# A nanobody against a Bacteroidota I42 family protease inhibitor

This site on a Bacteroidota protease inhibitor I42 family protein poses a problem of mixed chemistry. Acidic side chains, an arginine and exposed backbone lie among prolines, leucines and aromatic rings, so a binder has to bury greasy surface while finding partners for polar groups.

Target sequence: MRLLIYTLLLLSCLGFSCSNKPAGKSWDSGISPSQTRVIRLTCQPSVEVNTNDSLILRFAERPGRGYNWILATPDTSLTCLKSAGEFRLETVDLDDPEQPVEFRFQAVDEGEEILIFRYLRPWELTKPAFDSCRIAVTIR

Starting nanobody: QVQLVESGGGLVQAGGSLRLSCAASGSIQNFRFVGWYRQAPGKQRELVAAIYNGAFFIYADSVKGRFTLSRDNAKNTVYLQMNSLKPEDTAVYYCNVLIGWFYWGQGTQVTVSS

Computed backbone of the complex, before any changes:
């Protein structure tokens, strides 16, 4: 879990001149909520986002075999992220293709959150999950 | 957030019947998974019966032929009809749904006396 993605993002930002920001009042130029970003990821060890960013995690699942990604982190334990719902196809293709699922969040406060996703059959909760994903989210 | 309200538990003699109900605040036909787990004292929670993807019915072997799961989409309610009850069926029964999270009801006690 490391700074590599962080480093690549920082290097991309450092490769551009930050002096290109529009001139204006500080409330117009630097901290405007109208510049809310949407950060799209699959599983990775960590991510850094800003307050008011949207975070979208996209996974592939095989629901025709009963395997679904679920968010194991309880909704009530989230303090800096707010769940903004999920997207799943309503129909399950019984030919067992991979189908997408998205988990959507809004960063509402500074801090750190750990998101844990598990890949399992929902009728087999006492068995070890087939796969998992842990993401450390830092919100600035 | 989904709210689940269970009802229908109680004390019954062996061989008797109960019907459990679980009313949900969301449309149950949109849930990937909806059903019942149970937990007896000192035991792990175990599957009883569920509907997966609106059409695939799953029953634990210990309840097949005795329990029947059904739903009423207009009332957003899932029912568990429990017939031929045995003392081994004594447990707290939990309604459970999957959207992104698993949501659990508070549980309803079923006690089967011999």
């Amino acid at each position: 879990m490391r700074l590599l993605i962080y480093t690549l993002l920082l290097l991309s930002c450092l490769g551009f001149s930050c002096s290109n920001k529009p001139a204006g009042k500080s409330w117009d130029s630097g901290i405007s909520p109208s510049q809310t970003r949407v950060i799209r990821l699959t599983c990775q060890p960590s991510v850094e986002v800003n307050t008011n960013d949207s975070l979208i995690l996209r996974f592939a699942e095989r629901p025709g075999r009963g395997y679904n990604w679920i968010l194991a982190t309880p909704d009530t334990s989230l303090t800096c992220l707010k769940s903004a719902g999920e997207f799943r196809l309503e129909t399950v293709d019984l030919d067992d293709p991979e189908q997408p699922v998205e988990f959507r969040f809004q960063a509402v406060d500074e801090g750190e959150e750990i998101l844990i996703f598990r890949y399992l059959r929902p009728w087999e909760l006492t068995k070890p999950a087939f796969d998992s994903c842990r993401i450390a989210v830092t919100i600035r | 957030q989904v709210q689940l309200v269970e009802s229908g538990g109680g004390l019954v003699q062996a061989g008797g019947s109960l019907r459990l109900s679980c009313a949900a605040s969301g449309s149950i036909q949109n849930f990937r998974f909806v059903g019942w787990y149970r937990q007896a004292p000192g035991k792990q929670r175990e599957l009883v019966a569920a509907i997966y993807n609106g059409a695939f019915f799953i029953y634990a072997d210990s309840v097949k032929g005795r329990f029947t799961l059904s739903r009423d989409n207009a009332k957003n309610t899932v029912y568990l009809q429990m017939n031929s009850l045995k003392p081994e069926d004594t447990a707290v029964y939990y309604c459970n749904v999957l959207i992104g999270w698993f949501y659990w009801g508070q549980g309803t006690q079923v006690t089967v006396s011999s």

All structures and binding outcomes here are computed predictions, not measurements. Numbering is sequential along each chain, not by an antibody scheme. Each design mutates the parent, the best nanobody so far, and is compared with it.

## CDR2 and CDR3

Here's the takeaway for Tyr52→Gly, Ile58→Leu and Ile99→Pro: predicted binding deteriorates sharply. In the parent, Tyr52 of CDR2 lies against target Pro63, Gly66, Pro122 and Trp123, hydrogen bonding to Asn68 and the Pro63 backbone. Binder Ile58 also meets Trp123, while Ile99 of CDR3 makes a backbone hydrogen bond to target Arg88. Glycine removes the ring and proline lacks a backbone NH, but with no reliable pose the cause is unresolved.

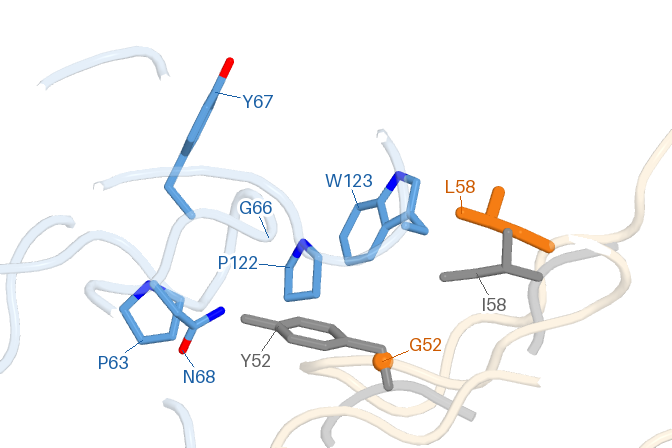
Tyr52→Gly and Ile58→Leu near target Pro63, Asn68, Pro122 and Trp123, with old side chains gray, new ones orange and target residues blue. The close-ups each come from a single predicted structure, whose polar contacts are dashed; a bond that most other predictions lack is treated as absent in the text.

With Gly54→Arg, Trp101→Arg and Phe102→Leu, the modelled complex seems more tightly bound, and this becomes the parent. Arg54 adds a hydrogen bond from CDR2 to the backbone of target Glu90. In CDR3, Arg101 gives up tryptophan's contacts with target Leu78 and Ser83, keeps those with Leu71 and the Thr73 backbone, and forms a salt bridge with Asp75. Leu102 retains target Ile70 and Leu125 but loses Pro122. The new polar contacts plausibly help, though no mutation is isolated.

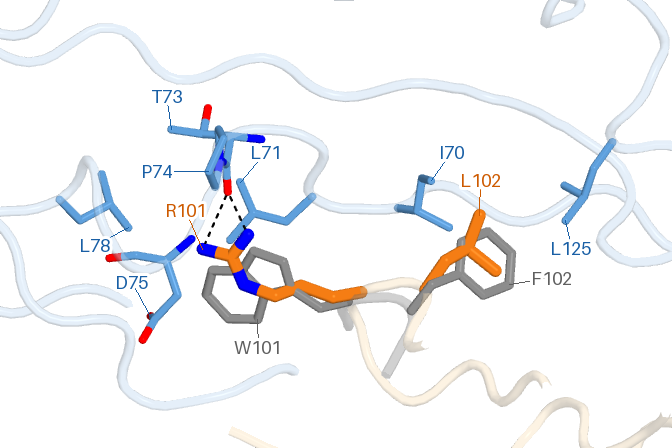
Trp101→Arg and Phe102→Leu beside target Ile70, Leu71, Asp75 and Leu125.

Predicted affinity following Tyr52→Asp turns out much lower. The tyrosine's packing and hydrogen bonds vanish, and aspartate makes no lasting contact. A short, charged side chain probably cannot cover the nonpolar surface of target Pro122 and Trp123.

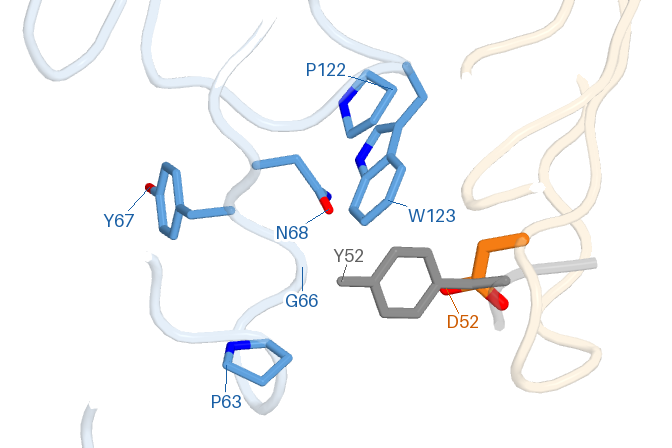
Tyr52→Asp near target Pro63, Asn68, Pro122 and Trp123.

Against the target, Tyr52→Phe with Leu98→Asp makes for a much worse predicted binder. Phenylalanine lacks the tyrosine hydroxyl, and aspartate puts a charge where CDR3's Leu98 rests on target Asn68, Ile70 and Pro122. Either could be costly, and no dependable pose emerges.

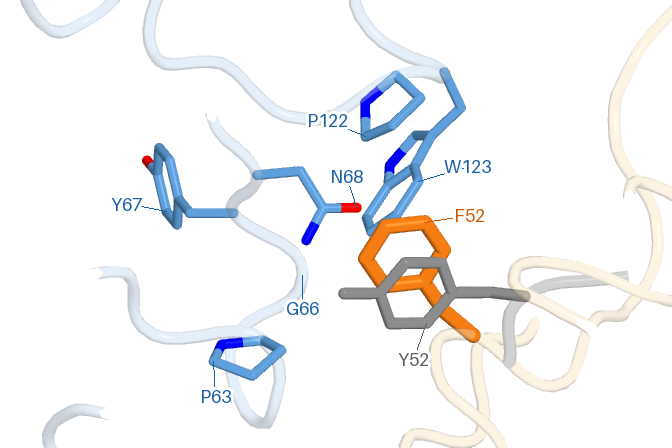
Tyr52→Phe near target Pro63, Asn68, Pro122 and Trp123.

## CDR1 and the neighbouring loops

Here's the takeaway for Arg32→Ser: predicted binding deteriorates. Arg32 of CDR1 forms a salt bridge with target Glu61, hydrogen bonds to Asn68 and leans on Val92. Serine only grazes Asn68 and Arg88. Arginine's reach and charge apparently outweigh any repulsion from target Arg88.

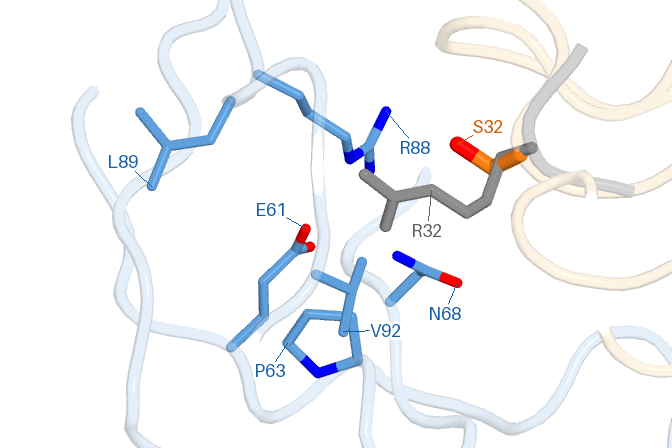
Arg32→Ser among target Glu61, Asn68, Arg88 and Val92.

With Ala55→Gly, the modelled complex seems about as tightly bound, and the parent stays. Neither residue at this CDR2 position makes sustained contact with the target, so the methyl group appears dispensable.

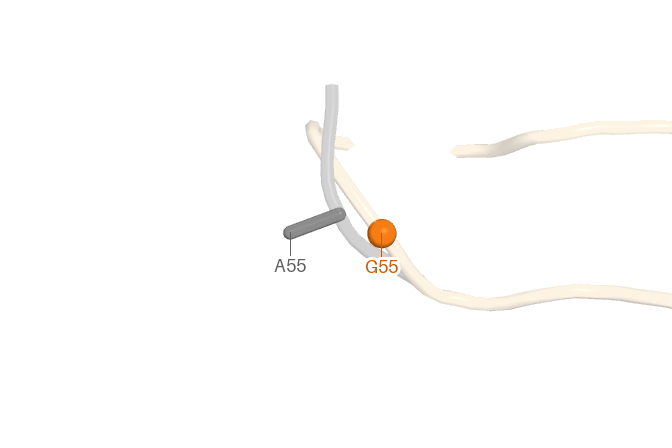
Ala55→Gly, with no target residue close enough to draw.

Predicted affinity following Arg32→His, Phe33→Leu and Arg101→His turns out much lower. His32 touches only target Arg88, losing the links to Glu61 and Asn68. Leu33 preserves CDR1's contact with target Pro122 and Trp123, and His101 stays against Asp75 without a salt bridge. Histidine is shorter than arginine and mostly neutral, so the lost ion pairs are a likely explanation.

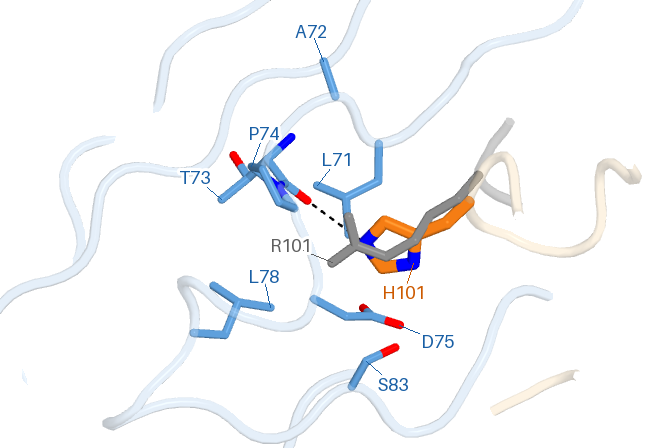
Arg101→His beside target Leu71, Thr73 and Asp75.

## The Pro63 and Trp123 surface, and the CDR3 contacts

Against the target, Tyr52→Gln makes for a worse predicted binder. Glutamine still reaches target Trp123 but loses Gly66, Pro122 and the tyrosine's hydrogen bonds. Binder Asn53 picks up the bond to the target's Pro63 backbone, which apparently does not make up the loss.

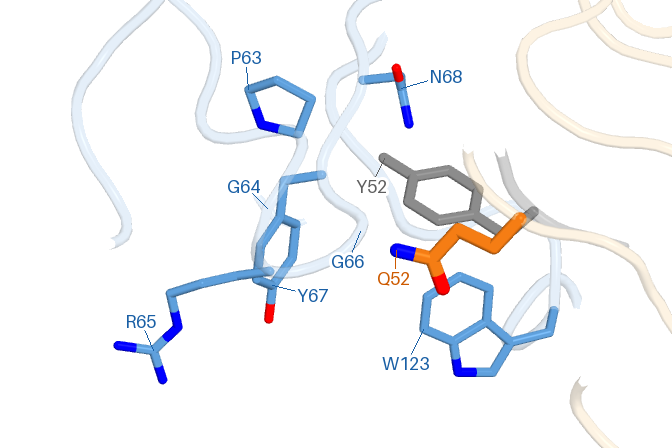
Tyr52→Gln near target Pro63, Gly66, Asn68 and Trp123.

Here's the takeaway for Tyr52→Val with Leu98→Asn: predicted binding deteriorates severely. Valine has neither ring nor hydroxyl, and asparagine brings a polar amide to the leucine's place by target Ile70 and Pro122. The pose is too uncertain to show which matters.

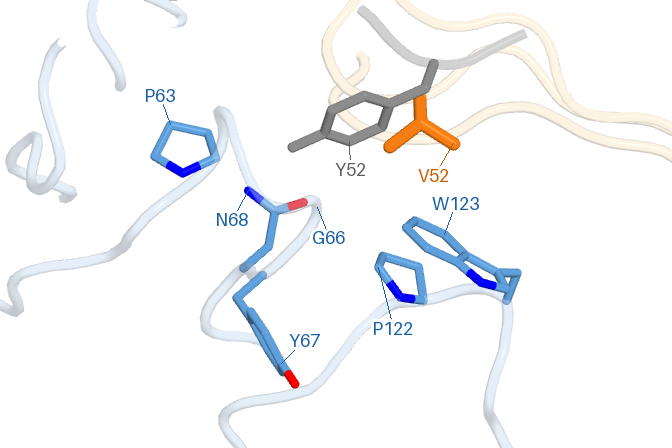
Tyr52→Val near target Pro63, Asn68, Pro122 and Trp123.

With Tyr52→Trp and Gly100→Ala, the modelled complex seems far more loosely bound. Tryptophan packs broadly, from target Pro63 and Val92 to Trp123, but makes none of the tyrosine's hydrogen bonds. In CDR3, Ala100 touches target Glu86 and Phe103 but loses glycine's backbone pairing with Leu71. The added packing may not repay the missing bonds.

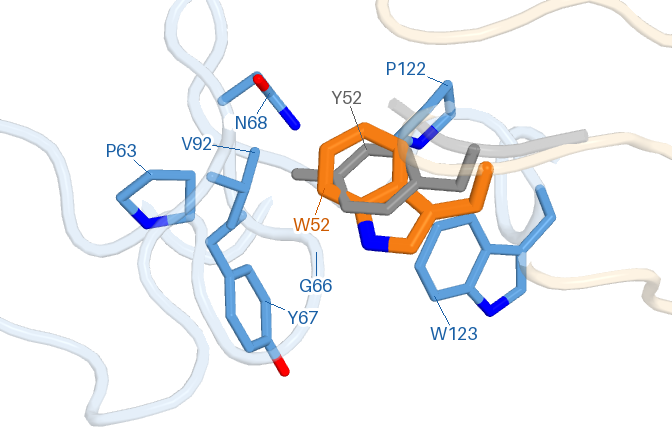
Tyr52→Trp among target Pro63, Asn68, Val92 and Trp123.

Predicted affinity following Ile99→Lys turns out higher, and the mutation is carried forward. The parent's isoleucine only brushes target Glu86, whereas lysine lies along it and forms a salt bridge. A long, positive side chain appears to suit this acidic neighbour.

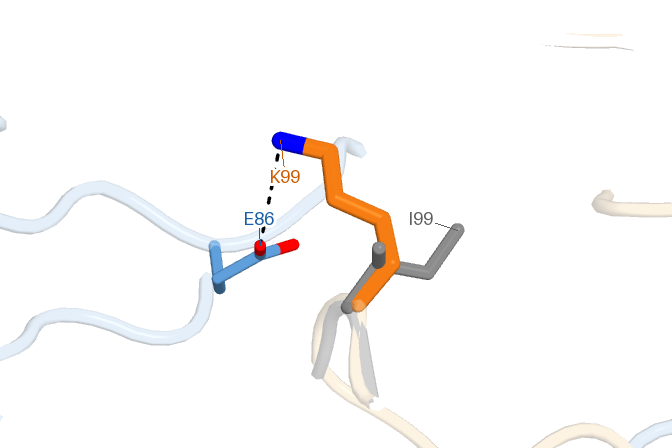
Ile99→Lys beside target Glu86.

Against the target, Arg32→Asn with Tyr52→Asp makes for a much worse predicted binder. Asn32 hydrogen bonds to target Arg88 but abandons Glu61, Asn68 and the Leu89 backbone, while Asp52 scarcely reaches Trp123. This fits the earlier losses from shortening either side chain.

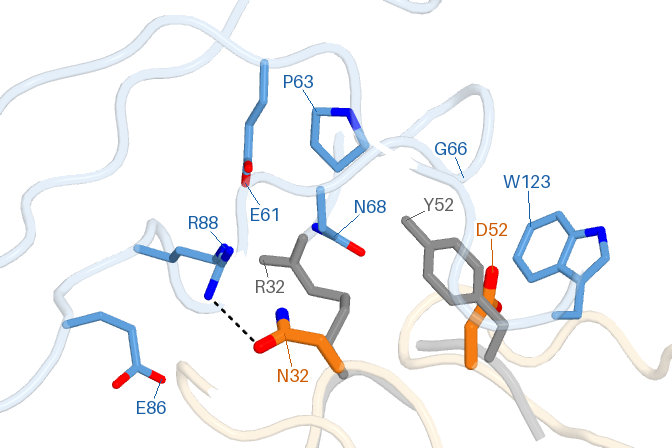
Arg32→Asn and Tyr52→Asp near target Glu61, Asn68, Arg88 and Trp123.

Here's the takeaway for Tyr52→Trp with Asn96→Ser: predicted binding deteriorates. Tryptophan again packs without the tyrosine's hydrogen bonds, and Ser96 in CDR3 loses a faint contact with target Pro122 and Leu125. Framework Tyr37 also loses its hold on target Trp123 and the Leu125 backbone, suggesting that the disturbance spreads.

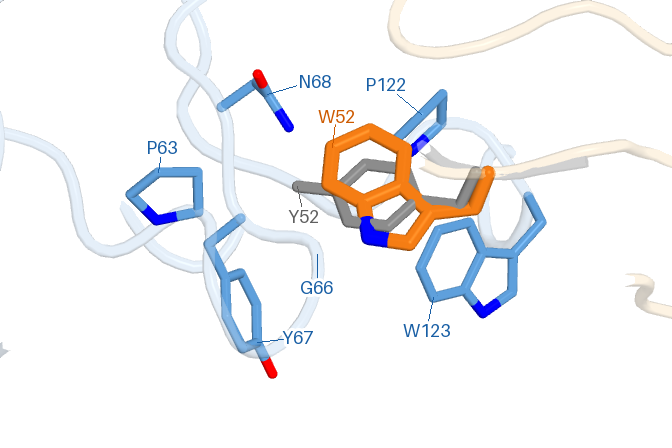
Tyr52→Trp near target Gly66, Asn68, Pro122 and Trp123.

With Leu98→Thr and Gly100→Phe, the modelled complex seems more tightly bound, giving a new parent. Thr98 keeps target Pro122 but releases Asn68 and Ile70. Phe100 preserves the backbone pairing with target Leu71 and sets its ring against Glu86, Phe87, Arg88, Val101 and Phe103. Binder Lys99 loses its salt bridge and gains a backbone hydrogen bond to target Arg88. Covering this partly aromatic patch is a plausible source of the gain, though neither mutation is tested alone.

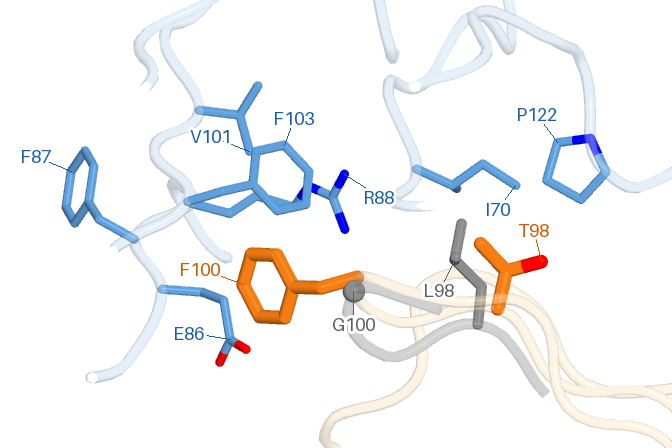
Leu98→Thr and Gly100→Phe near target Ile70, Phe87, Phe103 and Pro122.

Predicted affinity following Arg32→Pro and Phe100→Ile turns out much lower. Proline keeps only a contact with target Arg88, giving up arginine's salt bridge and hydrogen bonds. Ile100 retains the Leu71 pairing and touches target Glu86 and Phe103, but no longer reaches Phe87, Arg88 or Val101. Both losses may contribute.

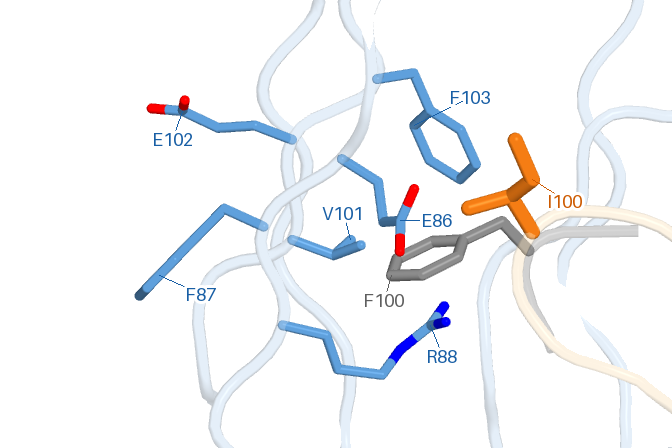
Phe100→Ile beside target Glu86, Phe87, Val101 and Phe103.

## CDR1 and CDR2 by the Glu90 and Pro63 surfaces

Against the target, Asn30→Leu makes for an essentially unchanged predicted binder and is not kept. Both side chains at this CDR1 position only skim target Glu90. The salt bridge that the parent's Arg54 now makes with Glu90 disappears without evident cost, so it may contribute little.

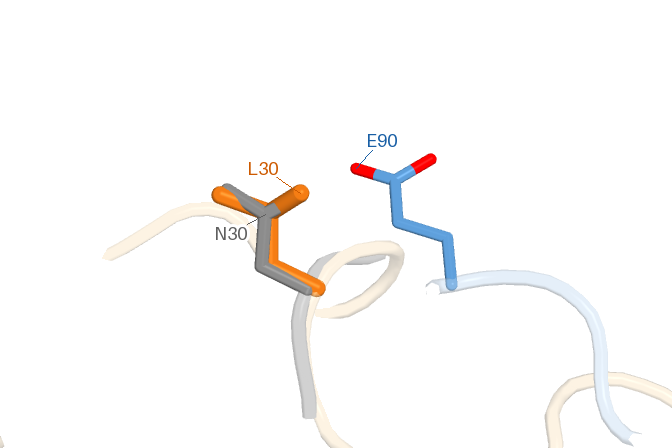
Asn30→Leu beside target Glu90.

Here's the takeaway for Tyr52→Ser: predicted binding deteriorates. Serine has a hydroxyl but holds no steady contact, presumably because it is too short to reach the tyrosine's partners. Binder Arg54 trades its salt bridge with target Glu90 for packing on Val92 and Leu94.

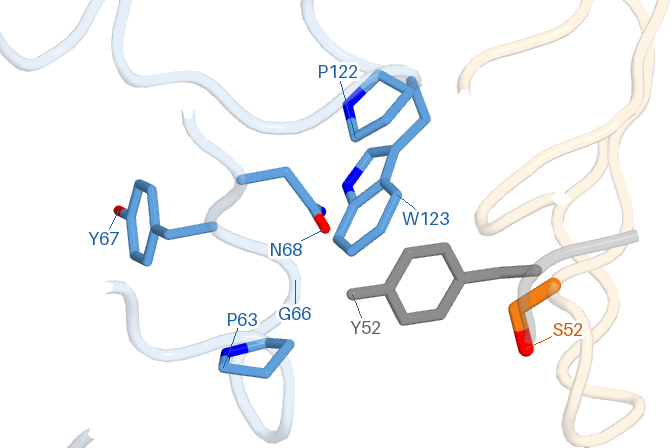
Tyr52→Ser near target Pro63, Asn68, Pro122 and Trp123.

## What this target wants

The best design carries Gly54→Arg, Leu98→Thr, Ile99→Lys, Gly100→Phe, Trp101→Arg and Phe102→Leu. It is predicted to bind far better than the starting nanobody, with a confidently modelled interface.

Its sequence: QVQLVESGGGLVQAGGSLRLSCAASGSIQNFRFVGWYRQAPGKQRELVAAIYNRAFFIYADSVKGRFTLSRDNAKNTVYLQMNSLKPEDTAVYYCNVTKFRLYWGQGTQVTVSS

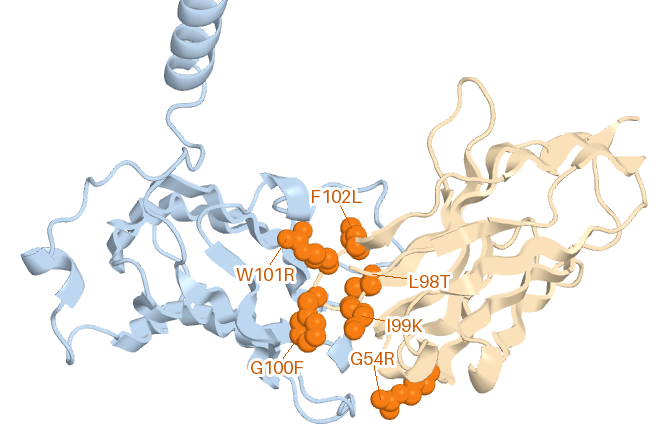
The whole complex, with the target pale blue, the binder pale orange and side chains that differ from the start as orange spheres.

The predictions favor tyrosine at binder position 52, combining a ring for target Pro122 and Trp123 with hydrogen bonds to Asn68 and the Pro63 backbone. Aspartate, glutamine and serine each weaken predicted binding there, while the other replacements fare poorly but only ever appear alongside further mutations. At position 32, they favor a long, positive arginine that reaches target Glu61 and Asn68.

In CDR3, they favor an aromatic ring at 100, facing target Phe87 and Phe103 with its backbone paired to Leu71, and arginine at 101 beside target Asp75, although both come from combined mutations. Lysine at 99 helps on its own, but its salt bridge with target Glu86 does not persist in the best design. Binder Phe33, Tyr37, Leu47, Ile58, Thr98, Leu102 and Trp104 cover the target's Pro122 to Leu125 loop, suggesting that this face should stay largely nonpolar.

Binder positions 30 and 55 tolerate the changes tried. The predictions argue against shortening the side chains at 32 and 52, and more tentatively against aspartate or asparagine at 98 and any change that breaks the backbone pairing with target Leu71.